Client: What is the target, and where does the binder sit?

Consultant: It is bacterial N-(5'-phosphoribosyl)anthranilate isomerase, an enzyme of tryptophan biosynthesis. The site consists mostly of loops, offering small hydrophobic surfaces, exposed backbone and charged side chains. All structures and binding changes here are computed, with outcomes reflecting how a prediction rates each variant's interface, and nothing is measured.

Client: The target sequence is: MARRTRVKICGITRLQDAHLAQELGVDSLGFVFVPASARHVIAEDAAVIVNQLSPFVTPVGLFLNPTVEEVQHALNLMPSMVPQFHGQESGEFCDQFGRPYLKAIGVGAGKPMPEESELRAFGQAIGFLFDSNEPGQLGGTGHAFDWARLGEKMHKPLILAGGLNVHNVAQAIKQVAPFAVDVSSGVEQAKGIKDSEAMHAFMAAVRHADEQVLE

The starting design, a 63-residue minibinder, is: MIRFSDFTPEQQKKARIALAQLLPNVGIEPAAPPEDMSEEDADHILRAYRDDDDALEFIRDSL

Co-folded model of the target and the binder:
């Protein structure tokens, strides 16, 4: 049976890019609420885009060690948004909003494997995003196996992020078998501006990899 | 609470360089090179790392 790796495209700043990503079959779109980020959008502008999304495309809001007020403001504007906590936020902090969220975990060379107990502290997390700072290290077979095992033990989806692009995503899928892949700069023509050909090619590469992994 | 305006002008130049390094460490690309970082963005990064003793030490050692 063919496996279907889900695709999240993060760093959306324009309605036209969100519209094209939906036409290409993306599962989720990410919006960056970090003011100093090259991909930053204010919550009010993101809400204009989010309110026009298909009901089956999941909007995700990325925060870095936010205040409660910042998260609540975005949630008030976008009740359907899933927060993604990308910093050193505690499980207690993340859980307080009473809704599902993603927790990002930095992984890769020079970083210890996350402990199961560390992940269990995030009680309401509906998935973990493993973000690698070293794109060439995604292919480490020992680490990829350990990440997949941890995801199975937690019974929560693993989202793989960090330096993915059309040239490396198939190998990442083969080695990690994640629930989803996350891409941002790898499908851009400029910071925060998506490239239509790159998004199309990335989606095609994921579908091709899924056909090759099964059967 | 450390605020960017608490630094001298000379320290502010060095602080921008240090602050711009913190975002890539978590996979976030800065909007501007350090020399063009706004005071508002610098304060936001300081607040985001307010409880990260290693990041705060890195900033102080860079001044």
């Amino acid at each position: 049976m063919a496996r279907r790796t889900r695709v999240k495209i993060c760093g959306i700043t324009r309605l036209q890019d969100a519209h094209l990503a939906q036409e290409l079959g993306v599962d989720s779109l990410g919006f960056v609420f970090v003011p100093a980020s090259a991909r930053h959008v204010i919550a009010e502008d993101a809400a204009v885009i989010v309110n026009q999304l298909s009901p089956f495309v999941t909007p995700v809001g990325l925060f870095l060690n936010p205040t409660v007020e910042e998260v609540q403001h975005a949630l008030n504007l976008m009740p359907s948004m899933v927060p993604q906590f990308h910093g050193q936020e505690s499980g207690e902090f993340c859980d307080q909003f009473g809704r599902p969220y993603l927790k990002a975990i930095g992984v890769g060379a020079g970083k210890p494997m996350p402990e199961e107990s560390e992940l269990r502290a995030f009680g309401q997390a509906i998935g973990f995003l493993f973000d690698s700072n070293e794109p060439g290290q995604l292919g480490g077979t020992g680490h990829a196996f350990d990440w997949a095992r941890l995801g199975e033990k937690m019974h929560k989806p693993l989202i793989l992020a960090g330096g993915l692009n059309v040239h490396n995503v198939a190998q990442a899928i083969k080695q990690v078998a994640p629930f989803a892949v996350d891409v941002s700069s790898g499908v851009e023509q400029a910071k925060g501006i998506k490239d239509s050909e790159a998004m199309h090619a990335f989606m095609a590469a994921v579908r091709h990899a899924d056909e090759q992994v099964l059967e | 609470m450390i605020r960017f305006s608490d630094f001298t002008p000379e320290q502010q130049k060095k602080a921008r360089i240090a602050l711009a390094q913190l975002l890539p460490n978590v996979g976030i690309e800065p909007a501007a090179p350090p020399e063009d970082m706004s005071e508002e963005d610098a304060d936001h990064i300081l607040r985001a790392y307010r409880d990260d003793d290693d990041a705060l030490e890195f900033i102080r050692d860079s001044l």

What does the binder change Arg47Tyr do?

Consultant: Arg47, in the binder's second helix, rests against target Thr67 and forms a salt bridge with Glu70. Computed binding goes up, and this becomes the baseline. Tyrosine keeps only the Thr67 contact, while target Val34 switches partners from binder His44 to Ile28. The ring may suit threonine's methyl group, though the gain could be indirect.

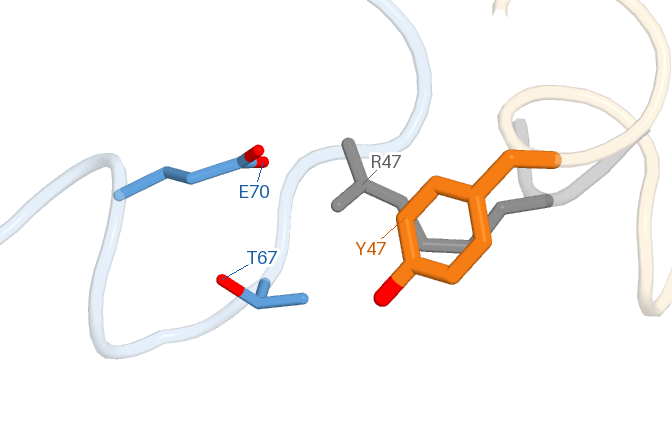
Arg47Tyr beside Thr67 and Glu70, with the old side chain gray, the new one orange and target residues blue. Throughout, dashed lines are the polar contacts of just the one model drawn; the discussion ignores those that don't recur across predictions.

Client: What about Gly27Asn?

Consultant: Gly27, in the loop after the binder's first helix, grazes target Asp131. The variant ranks lower. The pose shifts, with asparagine meeting Cys10 and Leu62 and hydrogen bonding to Ser37 and Asp182. Binder Leu23 loses Ala36 and Val26 loses its bond to His86, so the new contacts seem to cost established ones.

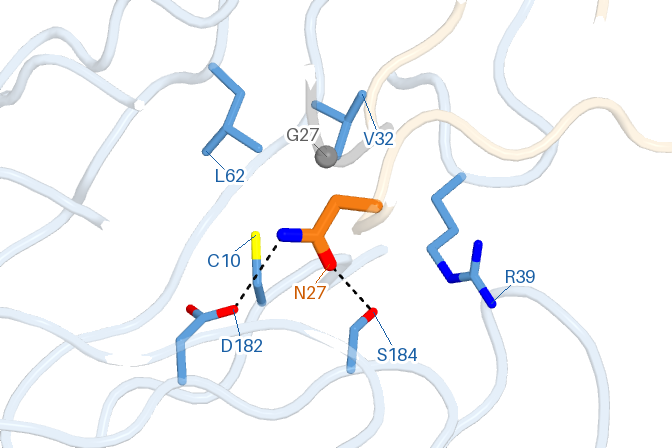
Gly27Asn near target Cys10, Leu62 and Asp182, with the old binder overlaid on the new pose.

Client: And Leu23Gly/Pro24Lys/Asn25Ser?

Consultant: All lie in the first helix. Leu23 leans on target Ala36, Pro24 skims Asn133, and Asn25 skims Lys111 and Asn133. Computed binding drops sharply. Gly23 and Lys24 find no lasting partner, Ser25 stays peripheral, and binder Ala31 loses its backbone bond to Ala36. Removing leucine's hydrophobic bulk is a plausible cause, but it isn't isolated here.

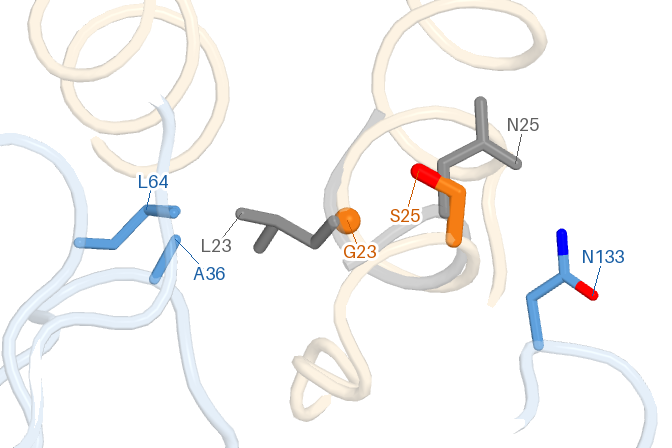
Leu23Gly and Asn25Ser with target Ala36, Leu64 and Asn133.

Client: How does Ile17Lys fare?

Consultant: Binder Ile17, also in the first helix, has no consistent target contact. The change is predicted to be neutral and isn't kept. Lysine likewise stays clear of the target, and a new backbone hydrogen bond from binder Asn25 to Lys111 brings no evident gain.

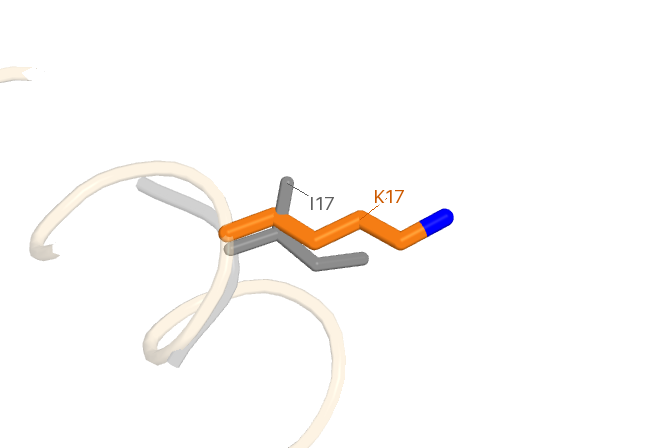
Ile17Lys, with no target residue near enough to show.

Client: What happens with Leu23Ile?

Consultant: This reshapes the side chain lying against target Ala36. It is predicted to impair binding severely. Isoleucine only brushes Leu64, and binder Ile28 slips off Ser37 and Leu64 toward His86. The two side chains are equal in size, so branching next to the backbone probably spoils the fit.

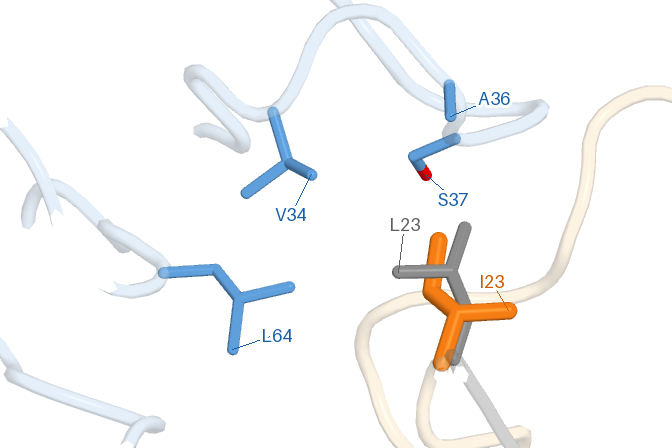
Leu23Ile among target Val34, Ala36, Ser37 and Leu64.

Client: And Asp53Glu?

Consultant: Asp53, in the binder's third helix, has no regular partner on the target. The variant ranks level with the baseline, which stays. Glutamate keeps the charge and still engages nothing, so its extra length appears irrelevant.

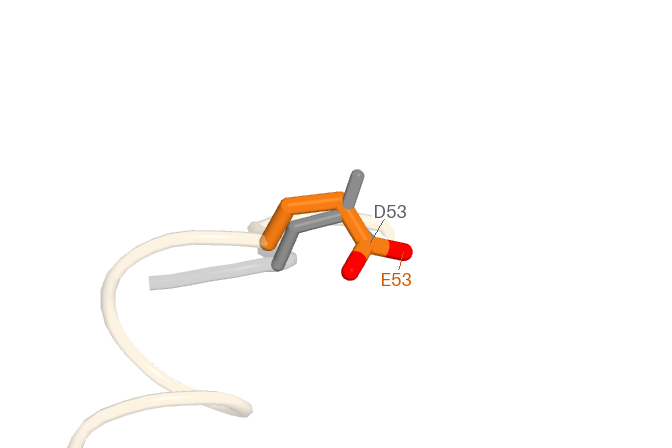
Asp53Glu, with no target residue within drawing range.

Client: What about Pro24Ser/Gly27Asn/Asp53Glu?

Consultant: Binder Pro24 and Gly27 lightly touch target Asn133 and Asp131 respectively, while Asp53 is off the interface. The combination is predicted to be beneficial, and all three changes join Tyr47 in the baseline. Asn27 now lies against Asp131, hydrogen bonding to it and to the Ser132 backbone, good partners for an amide. Binder Asn25 bonds to Lys111, and Ile28 adds His86. Neither Ser24 nor Glu53 holds the target. Since Gly27Asn alone ranks lower, replacing the rigid proline may let asparagine settle differently, but Pro24Ser is never tested alone.

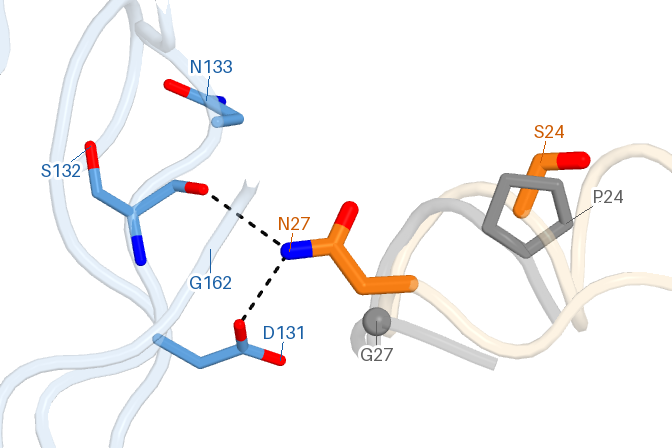
Gly27Asn and Pro24Ser with target Asp131, Ser132, Asn133 and Gly162.

Client: How about Asn27Val/Pro30Tyr/His44Met?

Consultant: Asn27 makes those bonds to Asp131 and Ser132, Pro30 in the same loop skims target Ala36 to Ala38 and Lys191, and His44 in the second helix rests on Pro35. This scores far below the baseline. Val27 moves to Leu62, Tyr30 meets Ala36, and Met44 keeps Pro35, while the binder's bonds to Lys111 and His86 vanish. Valine cannot replace the amide's hydrogen bonds, which may contribute alongside the other changes.

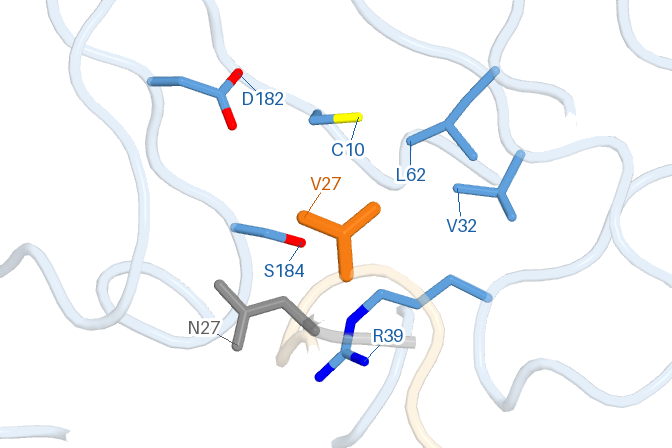
Asn27Val near target Cys10, Val32 and Leu62, with the old binder overlaid on the new pose.

Client: What does Tyr49Gly do?

Consultant: Tyr49, at the end of the binder's second helix, covers target Leu64. Computed binding falls steeply. Glycine gains a backbone bond to Asn65, but binder Ala48 also leaves Leu64, Tyr47 leaves Thr67, and Ile28 leaves Val34. The ring probably both shields the leucine and positions its neighbors.

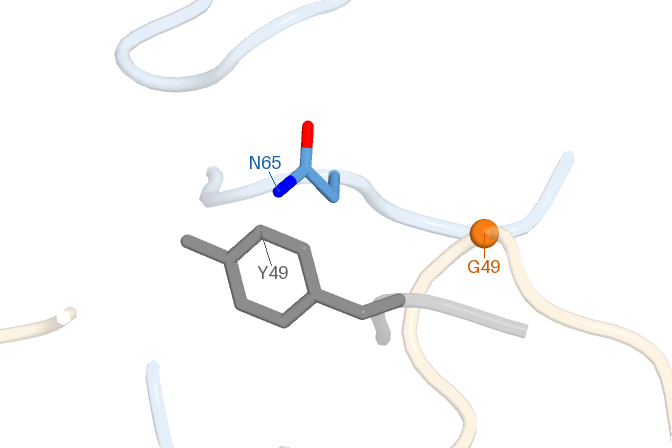
Tyr49Gly beside target Asn65, with the old binder overlaid on the new pose.

Client: And Pro30Asp?

Consultant: Binder Pro30 has just those glancing contacts around target Ala38. The change is predicted to be strongly deleterious. No reliable pose emerges, so contacts cannot explain it. Proline may hold the loop in shape for the backbone bonds made by Glu29 and Ala31 on either side.

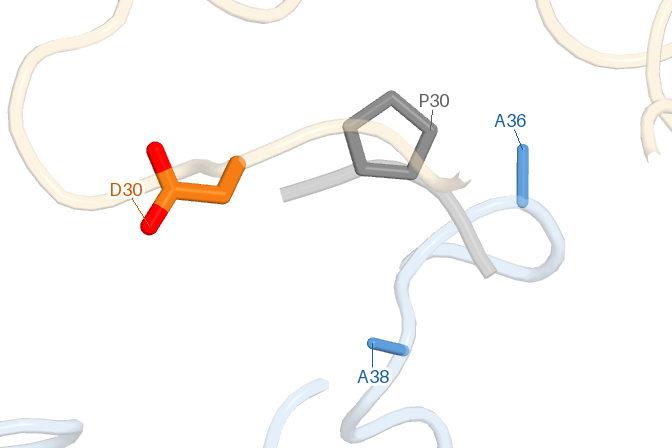
Pro30Asp near target Ala36 and Ala38, with the variant overlaid on the earlier pose.

Client: What about Asn25Pro/Glu29Ile/Tyr49Phe?

Consultant: Binder Asn25 bonds to target Lys111, and Tyr49 covers Leu64. Glu29 pairs backbones with Ala38 and forms salt bridges with Arg39 and Lys191. The variant ranks much lower. Pro25 loses the bond, Ile29 turns to Val34, Ser37 and Leu62, and Ile28 loses Val34 and Leu64, though Phe49 keeps Leu64. Giving up the salt bridges is a likely cost, but the changes can't be separated.

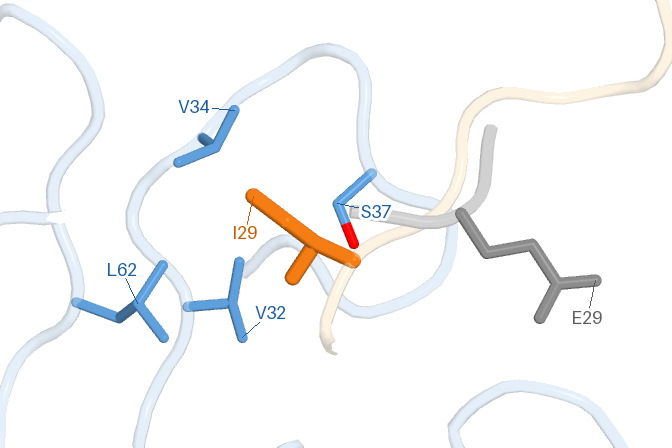
Glu29Ile with target Val32, Val34, Ser37 and Leu62, the old binder overlaid on the new pose.

Client: And Leu23Val/Val26Leu/Tyr49His?

Consultant: Binder Leu23 meets target Ala36, Val26 bonds through its backbone to His86, and Tyr49 meets Leu64. Together the changes are predicted to impair binding greatly. Leu26 keeps its bond and reaches Leu64, but Val23 loses contact, His49 hardly reaches Leu64, and Ile28 leaves Val34 and Leu64. The hydrophobic cluster appears to loosen at several points.

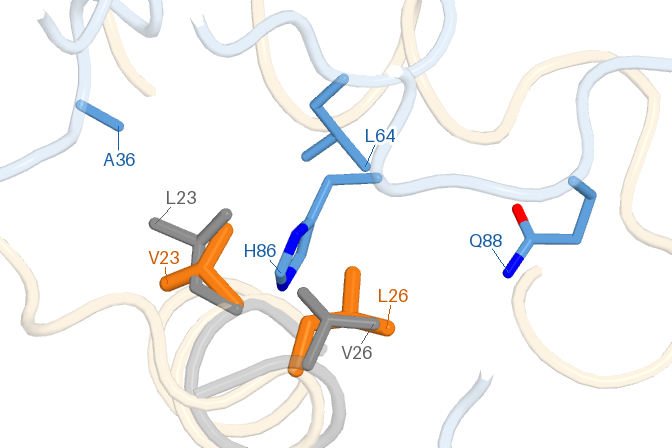
Val26Leu and Leu23Val with target Ala36, Leu64, His86 and Gln88.

Client: How does Glu29Lys/Ala31Arg/Asp41Leu do?

Consultant: Binder Glu29 holds the salt bridges, Ala31 pairs backbones with target Ala36, and Asp41 in the second helix lies against that same alanine. Computed binding goes down a long way. The backbone pairings survive and Arg31 adds bonds to Pro35 and His40, but the salt bridges go and Leu41 makes only faint contact. Lysine near the positive Arg39 and Lys191 is a reasonable suspect, though not isolated.

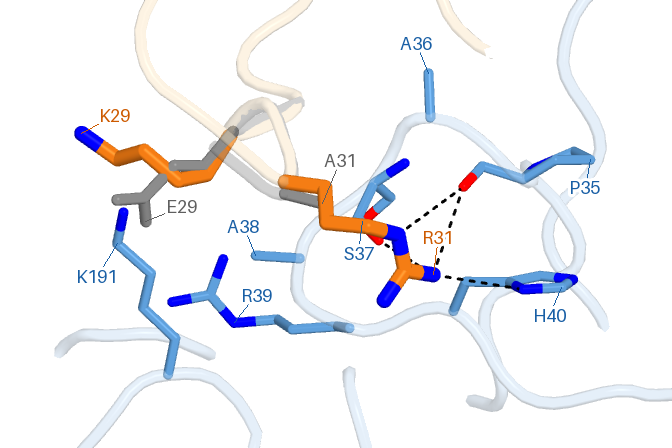
Glu29Lys and Ala31Arg beside target Pro35 through His40 and Lys191.

Client: What about Leu23Val alone?

Consultant: Again the binder leucine starts against target Ala36. The variant scores below the baseline. Valine loses Ala36 and just grazes Leu64. Like isoleucine, it branches next to the backbone, suggesting that this spot needs leucine's shape as well as its hydrophobicity.

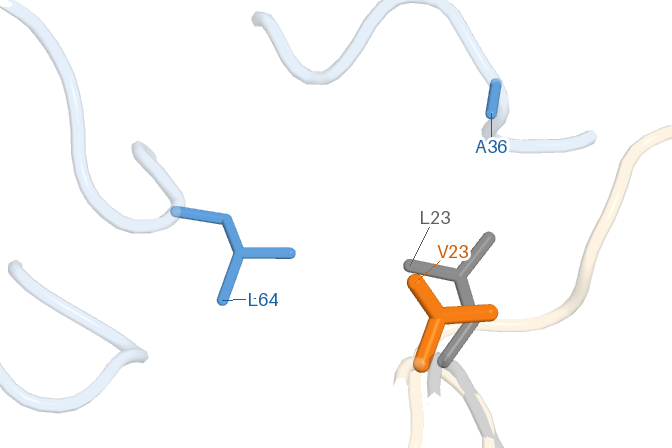
Leu23Val with target Ala36 and Leu64.

Client: And Val26Thr/Glu29Trp/Ala31Tyr?

Consultant: These binder residues make backbone bonds to target His86, Ala38 and Ala36 respectively, and Glu29 adds its salt bridges. The set is predicted to be highly deleterious. The complex has no trustworthy arrangement, so I can only suggest that large rings crowd the loop while its negative charge is lost.

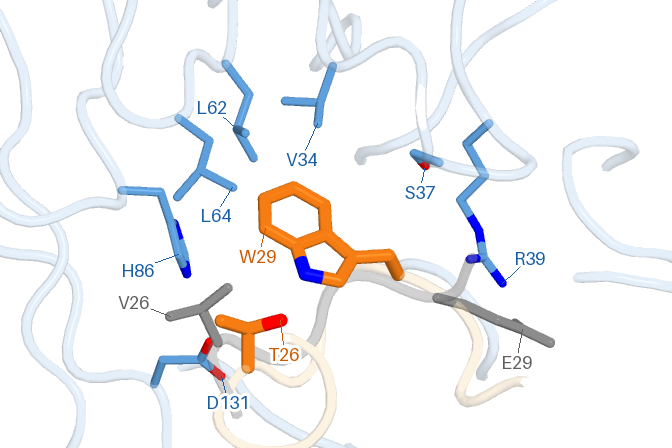
Glu29Trp and Val26Thr with target residues including Arg39, Leu64 and His86.

Client: What if Tyr47Arg restores the original residue?

Consultant: Binder Tyr47 rests on target Thr67. Computed binding is essentially unchanged, and the baseline keeps tyrosine. Arginine regains the Glu70 salt bridge, while Ile28 loses Val34. Tyrosine's earlier advantage therefore seems to depend on the rest of the binder.

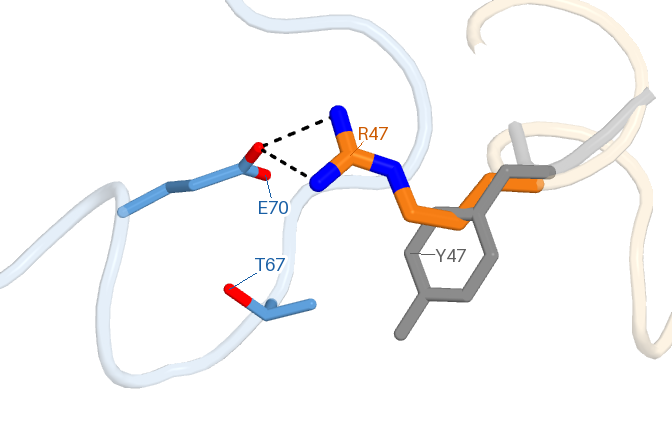
Tyr47Arg beside target Thr67 and Glu70.

Client: What about Ala31Tyr/Ile45Tyr/Arg50Gln?

Consultant: Binder Ala31 and Ile45 both meet target Ala36, and Arg50, just past the second helix, hydrogen bonds to the Asn65 backbone. The variant ranks far lower. Its placement is too uncertain to read contacts from. Tyrosines may overfill the space around Ala36, but no single change can be blamed.

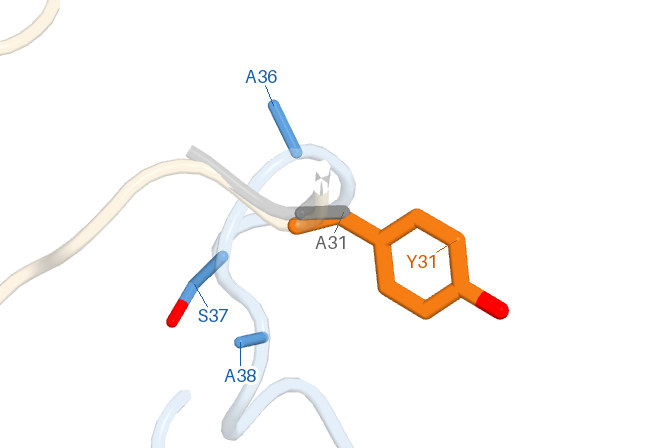
Ala31Tyr near target Ala36, Ser37 and Ala38.

Client: Which design comes out best overall?

Consultant: The one carrying Pro24Ser/Gly27Asn/Arg47Tyr/Asp53Glu. It ranks far above the start, and its interface is predicted with confidence.

Its sequence is: MIRFSDFTPEQQKKARIALAQLLSNVNIEPAAPPEDMSEEDADHILYAYRDDEDALEFIRDSL

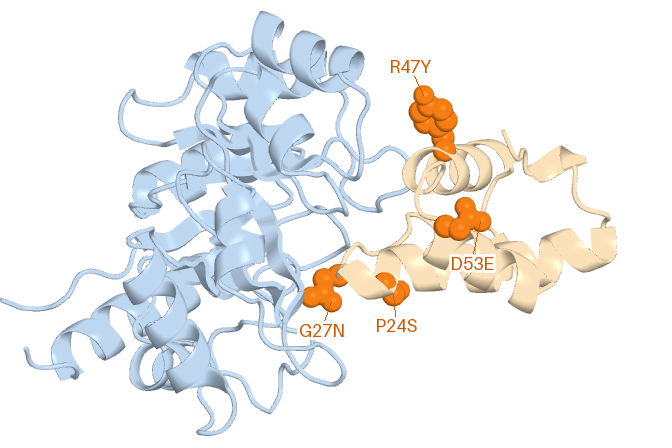
The final complex, with the target pale blue, the binder pale orange and side chains that differ from the start as orange spheres.

Client: So what does this target want from a binder?

Consultant: The predictions favor hydrophobic cover for target Ala36 and Leu64, supplied by binder Leu23, Ile28, Ile45, Ala48 and Tyr49. Single changes support leucine at 23 and a substantial side chain at 49. They also favor keeping Pro30, flanked by backbone bonds to the target's Ala36 and Ala38. An acidic residue at 29 facing Arg39 and Lys191, and a small one at 31, look preferable, though that evidence comes from combined changes. Asn27 suits target Asp131 and Ser132, but is favored only in the company of Ser24 and Glu53.

Binder position 47 accepts tyrosine or arginine in the final design, and 17 and 53 tolerate the changes tried. The predictions argue against isoleucine or valine at 23, glycine at 49, aspartate at 30, and combinations that remove Glu29's charge or put bulky residues at 31. New contacts are a poor trade when they displace the existing hydrophobic cluster and backbone bonds.